# Side-chain swaps in a minibinder against a bacterial Panacea domain-containing protein

The binder covers a mixed surface on its target, a bacterial Panacea domain-containing protein: a hydrophobic stretch near the C-terminus and neighbouring helices and loops rich in charged residues. The starting minibinder has 64 residues and meets this surface with its second and third helices and an N-terminal loop.

Target sequence: MFRSQKVLEIISYLLSLNNNKIEKLKLIKELYLIDRASIDETDMSITGDEYFSLPHGPILSNTLNIINDLPNGNEWSEYLEIEQPYIIKLIKPYTYGYLSQRDKFHIKTISDKYKNYTASQLRNYTHSLPEWKEPHGSNRKIYFADIMKALGKSDEEIAYAKEEYDSISGLYKSLGIR

Starting binder: MIKKYEIFWDDKDKDTVDFLIKRADKTPKDAVLEFVQEFNPPEEIIDRAVDLYRQVRKIWRKQQ

A model of the two together, with the target as the first chain:
């Protein structure tokens, strides 16, 4: 389940590690790889977003939409700004109440690993991932199971991850959390 | 038996970890609902509790 406030904290923390600025394409690819690392470790993403294959690599659908809407003002606009159409800037310090120590570990690990990559180099790397498929005139959804298969997870692990996802979704619904 | 050094956690979440490791045999929904009933925590702590419980549950499953 997509957790908008937590994703704002992920982006803000990632930006704080990168001199408060990052190219939008690089940001989206790093967020994808952060989620992928979390799925590898715990069979669950950090963002809860949906993924699609686009010509420039995988995207996070809800995250990308909110980022693209920043110029019109939204709930992230207090902390994030688009500077010259493709740079995402952190404009206000954040206190990271939603981020666990594990979340911060994955964010920092991916940030450090790709610190010196260009956005184009990172895009090219994501094209090599087994779950990415060349789109043919329309976006192609990357299913959670496809990512797990690419990471070498068994059918049993994938089925169990779905059960836990459903349990957690039920929890948030009964607590009225969006 | 799950030990706290097997889990990635922050000192601010000590009480959450202590509570959840005793409930490793429950579903995520049941364990975290019991936590909410006991502590009535804010949403931020609930999100971290879900993350912590997933770590607990994964370790417990490997011991079965």

All structures and binding effects described here are computed, not measured. Each variant is made from the reference, the best design up to that point, and compared with it. Residues belong to the binder unless marked as the target's.

## 1. K29->H + D51->Y + Q55->Y + R61->F

K29 contacts target S167, G170 and L171, and R61 rests on target Y160. D51 hydrogen-bonds to target S100 and forms a salt bridge with target R102, which Q55 also touches. Predicted binding after these swaps is greatly reduced.

Y51 turns toward target K6 and M44 through I46, and Y55 adds target E41 and T42. H29 keeps only target L171, while F61 has no lasting partner. Losing D51's polar bonds may contribute, though no swap is isolated.

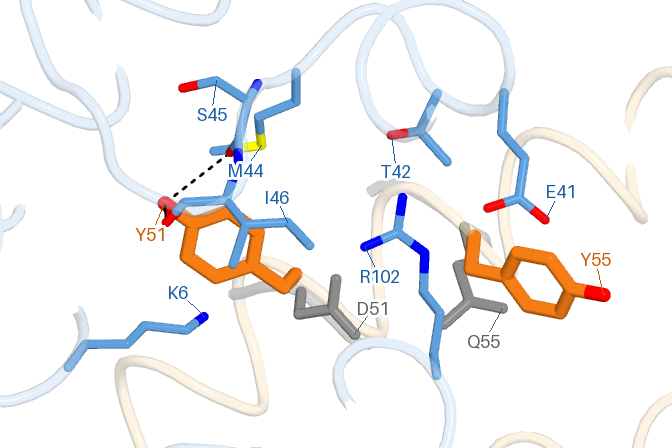
D51->Y + Q55->Y, with old side chains gray, new ones orange, and target residues including K6, E41, M44 and R102 blue. Dashes in these pictures mark polar contacts in a single prediction; the text follows the consensus of the predictions, so the two can differ.

## 2. R48->G

In helix 3, R48 hydrogen-bonds to the backbone of target G97 and lies along target Y98, L99 and S100. With R48->G, modelled binding comes out weaker than for the reference. Glycine holds none of these contacts, and its flexibility may also loosen the helix.

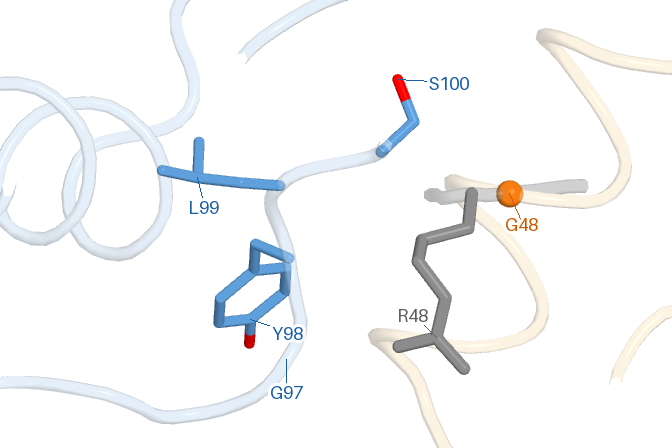
R48->G beside target G97, Y98, L99 and S100.

## 3. E43->Q

E43, early in helix 3, forms a salt bridge with target R3 and touches target Y98 and I177. This variant is predicted to bind the target more loosely. Glutamine preserves the packing but not the bridge, suggesting that the charge pair helps in this reference.

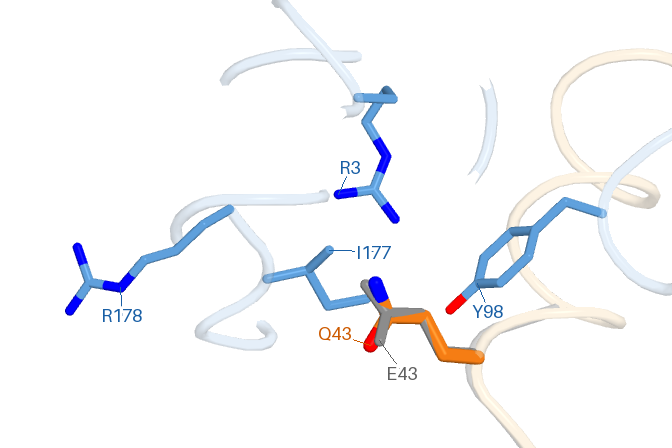
E43->Q with target R3, Y98, I177 and R178.

## 4. D10->S + K29->I + E44->I + R61->V

The backbones of D10 and K29 hydrogen-bond to target Q101 and S167, respectively. E44 sits against target G97 and Y98, and R61 against target Y160. Computed binding after the swaps is sharply reduced.

The binder shifts, both backbone bonds disappear, and P28 leaves target E164, S167 and I168. I29 and I44 still touch the target, but V61 makes no stable contact. The displacement plausibly outweighs any added hydrophobic packing.

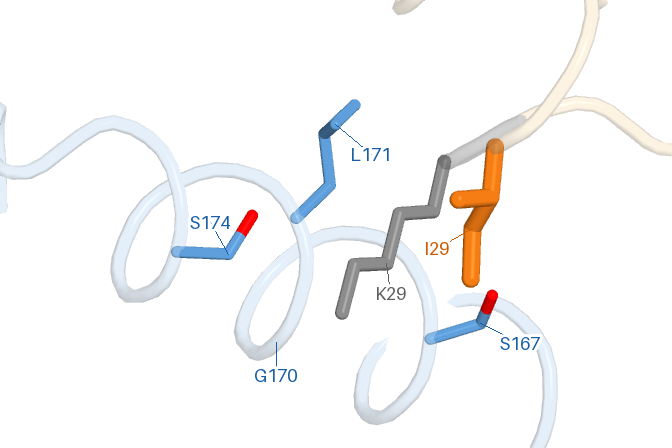
K29->I beside target S167, G170, L171 and S174.

## 5. I46->E

I46, in helix 3, nestles against target L175 and I177. With I46->E, predicted binding comes out far weaker than for the reference. Glutamate retains only target L175, and placing a carboxylate against this nonpolar patch probably costs hydration without supplying a charge partner.

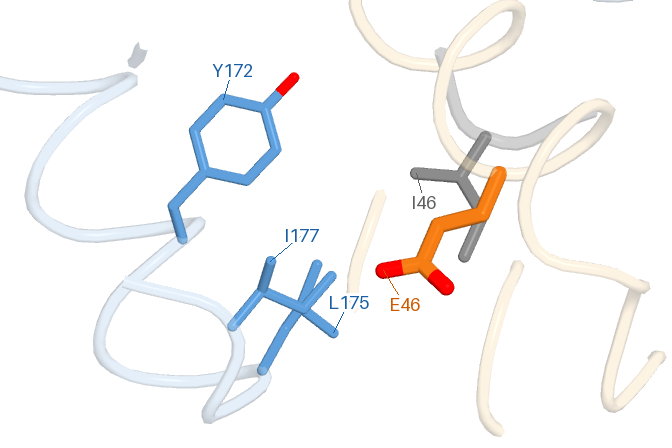
I46->E with target Y172, L175 and I177.

## 6. W9->F

W9, in the N-terminal loop, only grazes target Q101. The variant is expected to bind more tightly and becomes the reference. F9 is just as peripheral, and R54 loses a hydrogen bond to the backbone of target D43, so the contacts do not explain the gain.

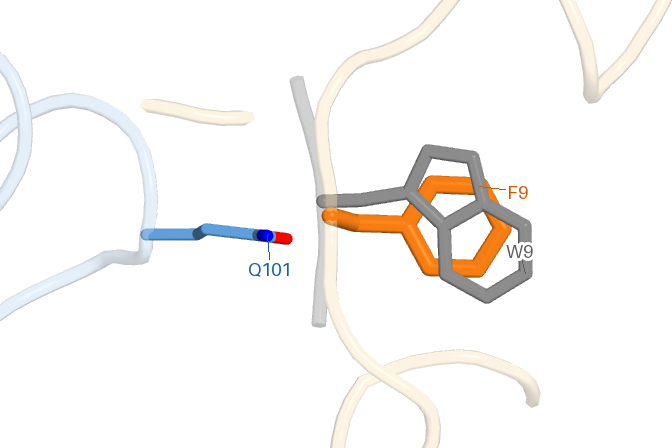
W9->F near target Q101.

## 7. F8->L + P28->A + K29->E + V50->K

F8 lies on target Q101, R102 and F105. P28 and K29 follow the target helix from E164 to L171, and V50 meets target I168 and Y172. Modelled binding after these swaps is much reduced.

L8 and A28 give up most of their packing, while E29 and K50 hydrogen-bond to target S174 and Y172, respectively. Those bonds probably cannot repay the lost packing and a charge placed beside target I168.

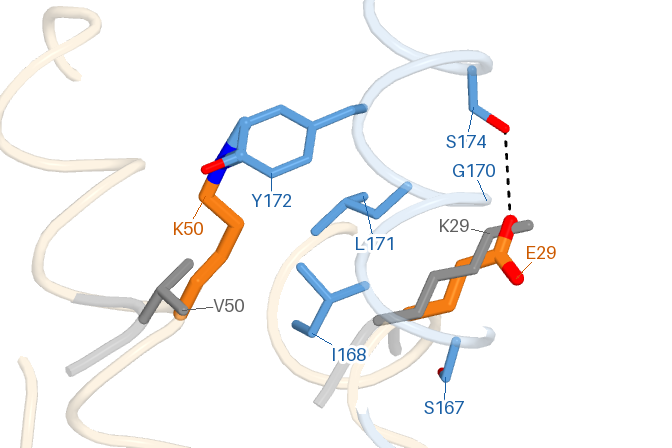
K29->E + V50->K with target S167, I168, L171, Y172 and S174.

## 8. E43->D + E44->D + I46->F + R54->Q

Along helix 3, E43 pairs with target R3, E44 touches target G97 and Y98, I46 meets target L175 and I177, and R54 leans on target M44 and I168. With these swaps, computed binding comes out far weaker.

The binder's shorter D43 loses the salt bridge, D44 and Q54 keep their packing partners, and F46 adds target L171 and Y172. The lost bridge or crowding by the ring could be responsible.

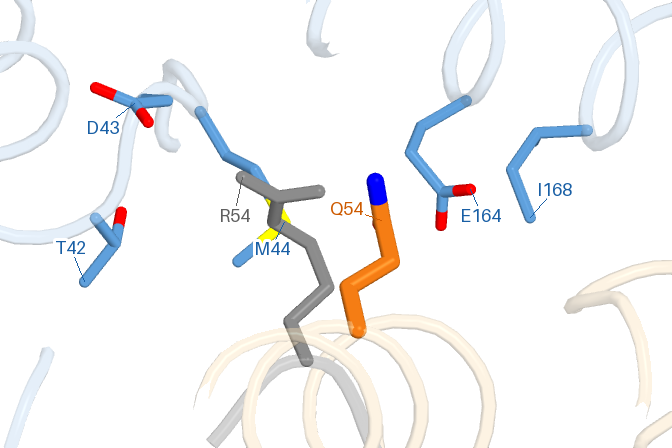
R54->Q among target T42, D43, M44, E164 and I168.

## 9. D10->N + L33->E + E44->D + I46->V

D10 contacts target Q101, L33 target L171, E44 target G97 and Y98, and I46 target L175 and I177. The variant is predicted to bind much like the reference and is not carried forward.

N10 hydrogen-bonds to target Q101 and E33 to target S174. D44 adds target Y96, while V46 keeps only target I177. The new contacts may offset the reduced hydrophobic packing.

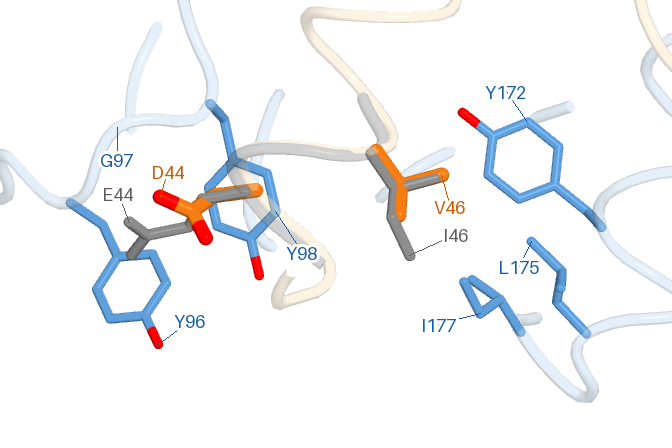
E44->D + I46->V with target Y96, G97, Y98, L175 and I177.

## 10. T27->V + K29->Y + E43->I + R61->M

Loop residue T27 brushes target S167, to which the K29 backbone hydrogen-bonds. E43 pairs with target R3, and R61 touches target Y160. Predicted binding after the swaps is reduced.

Y29, I43 and M61 still pack against those partners, but V27 disengages, and the hydrogen bond and salt bridge are gone. These polar losses are a possible cause.

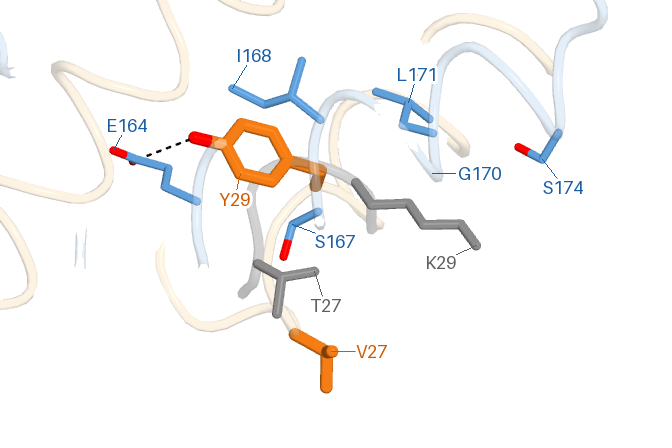
K29->Y + T27->V near target E164, S167, L171 and S174.

## 11. R54->V

In the reference, R54 extends from helix 3 against target M44 and I168 without a salt bridge. With R54->V, modelled binding comes out stronger, and the swap is kept.

V54 fits against target T42 and M44, K58 also reaches target T42, and K29 gains a hydrogen bond to target S174. A compact nonpolar group likely suits the methionine's surroundings better than a long, unpaired cation.

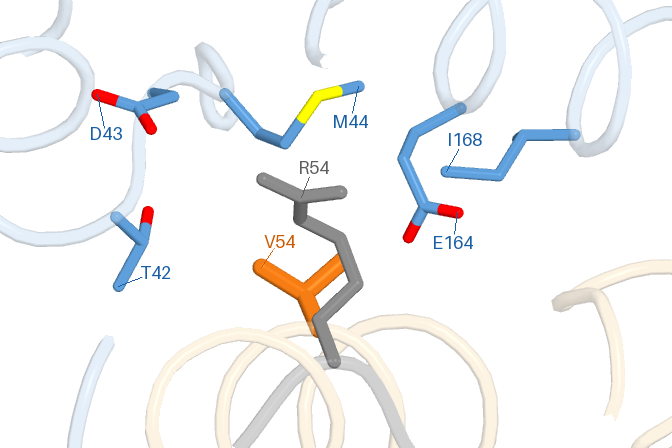
R54->V among target T42, D43, M44, E164 and I168.

## 12. Y5->S + F8->K + D10->S + D47->E

Y5 has no persistent partner, F8 covers target Q101, R102 and F105, and the D10 backbone bonds to target Q101. D47 pairs with target R3, touches target Y98 and hydrogen-bonds to target Y172. This variant is predicted to bind more tightly, and all four swaps enter the reference.

K8 forms a salt bridge with target E41 while retaining target R102 and F105. E47 keeps the same partners, and the serines make little or no contact. R61 gains a bridge to target D43 as E43 loses its own to target R3. The new charge pairs may explain the gain, but no single swap can be credited.

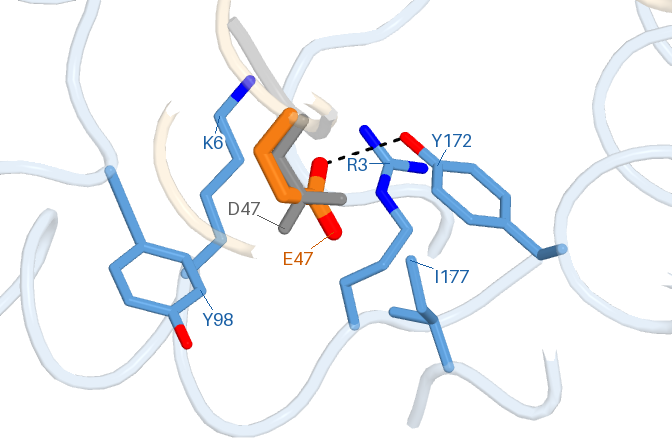
D47->E with target R3, K6, Y98, Y172 and I177.

## 13. F9->G

F9 makes only glancing contact with target Q101. Computed binding after F9->G is reduced. G9 is equally marginal, so the contacts offer no explanation. Phenylalanine may support the loop's shape better than flexible glycine or bulkier tryptophan.

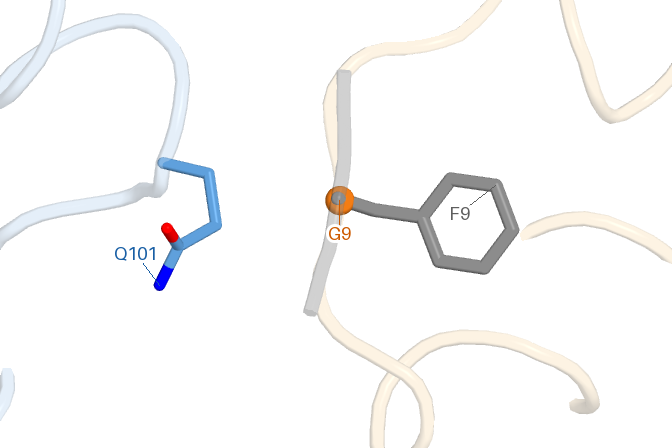
F9->G near target Q101.

## 14. E47->D

This swap restores the starting residue where E47 engages target R3, Y98 and Y172. With E47->D, predicted binding comes out about equal to that of the reference, which retains E47. Aspartate makes the same contacts, and E43 regains its bridge to target R3. The longer acid is therefore unlikely to account for the gain in variant 12.

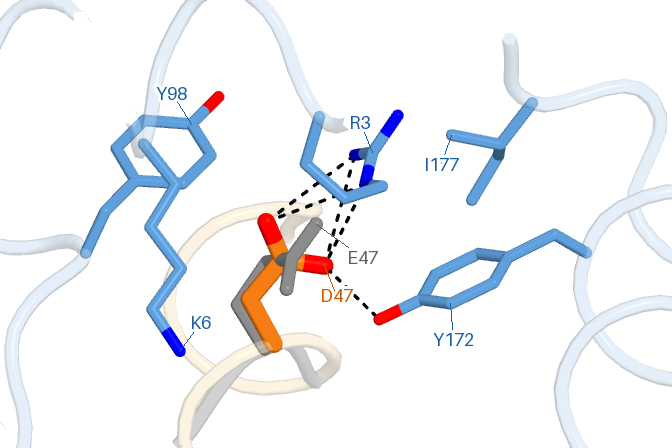
E47->D with target R3, K6, Y98, Y172 and I177.

## 15. K8->E

K8 reaches from the loop to pair with target E41 and lies across target R102 and F105. The charge-reversed variant is expected to bind more loosely. E8 abandons those partners and touches only target Q101, consistent with repulsion from target E41.

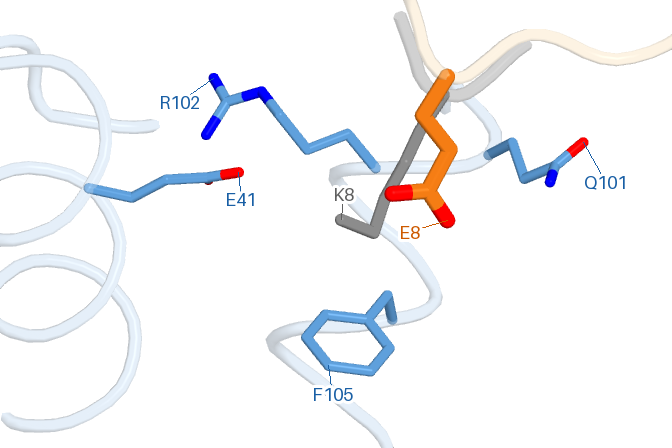
K8->E with target E41, Q101, R102 and F105.

## 16. E43->I

E43 now hydrogen-bonds to target Y98 and rests against it and target I177. Modelled binding after E43->I is essentially unchanged, and the reference stands. Isoleucine keeps both packing partners. Unlike in variant 3, there is no salt bridge to lose, which may be why removing the charge is tolerated.

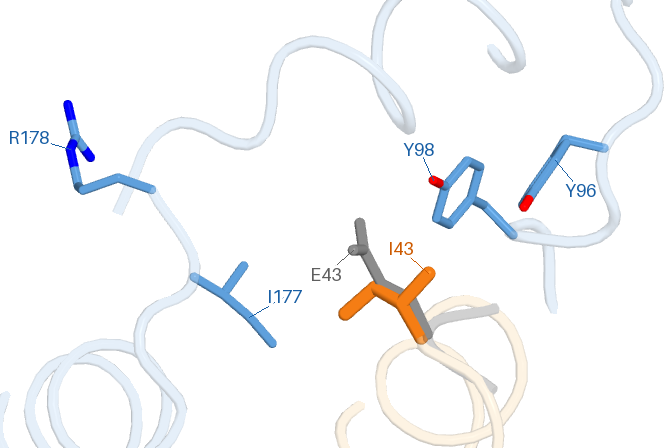
E43->I beside target Y96, Y98, I177 and R178.

## 17. R57->Y

R57, late in helix 3, hydrogen-bonds to target Y160 and forms a salt bridge with target E164. With R57->Y, computed binding comes out weaker than for the reference. Tyrosine merely leans on target E164, and a neutral ring seems a poor substitute for a cation beside this acid.

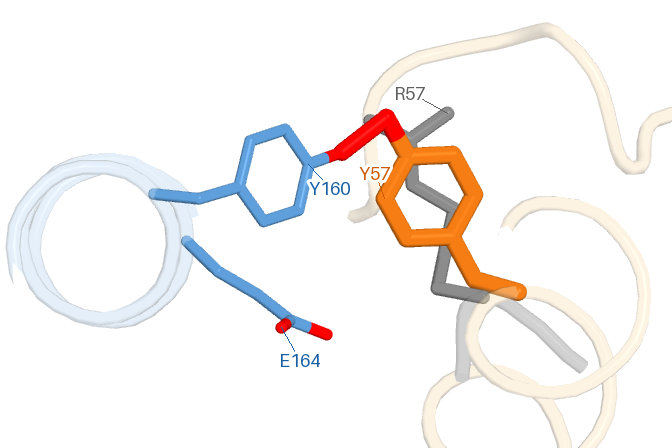
R57->Y with target Y160 and E164.

## 18. E47->S

E47 bridges to target R3, touches target Y98 and hydrogen-bonds to target Y172. The variant is predicted to bind about as well as the reference and is not adopted. S47 loses the bridge and the bond to target Y172, but hydrogen-bonds to the backbone of target Y98, which may compensate.

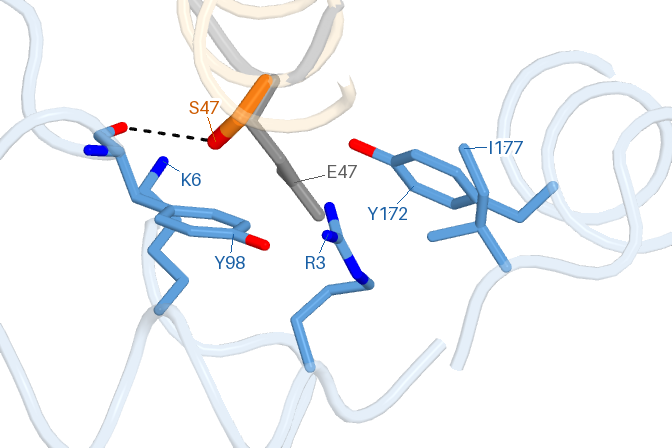
E47->S with target R3, K6, Y98, Y172 and I177.

## The best design and what the predictions favor

Variant 12 is the best design overall, with far stronger predicted binding than the start and a confidently modelled interface. It carries Y5->S + F8->K + W9->F + D10->S + D47->E + R54->V.

Final binder: MIKKSEIKFSDKDKDTVDFLIKRADKTPKDAVLEFVQEFNPPEEIIERAVDLYVQVRKIWRKQQ

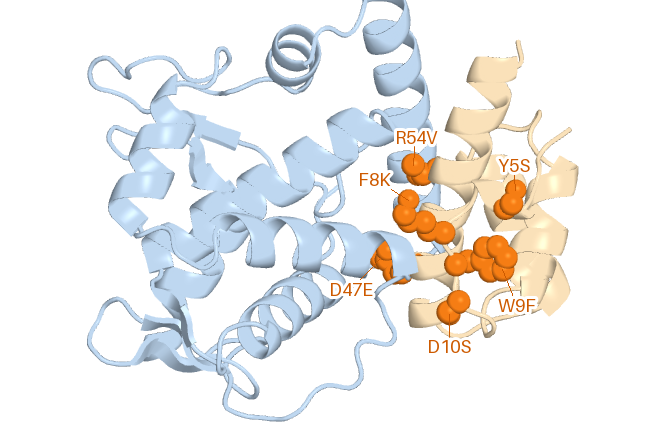
The final complex, with the target pale blue, the binder pale orange and side chains that differ from the start as orange spheres.

The predictions favor a nonpolar face against target I168, L171, Y172, L175 and I177, supplied by P28, V32, L33, V36, I46 and V50, although only position 46 is tested alone. They also prefer compact valine to arginine at 54, beside target M44, and phenylalanine at 9 despite its minimal contact.

Around that face, they favor long basic side chains with specific partners: K8 with target E41, R57 with target Y160 and E164, and R48 along the target's G97 to S100 loop. K29 and D51 appear worth keeping, on the weaker evidence of combined swaps. Position 47 accepts either acid or serine, and an acid at 43 seems to matter only when it pairs with target R3.

The predictions argue against an acid at 46 or 8, glycine at 9 or 48, and tyrosine in place of the charge pair at 57.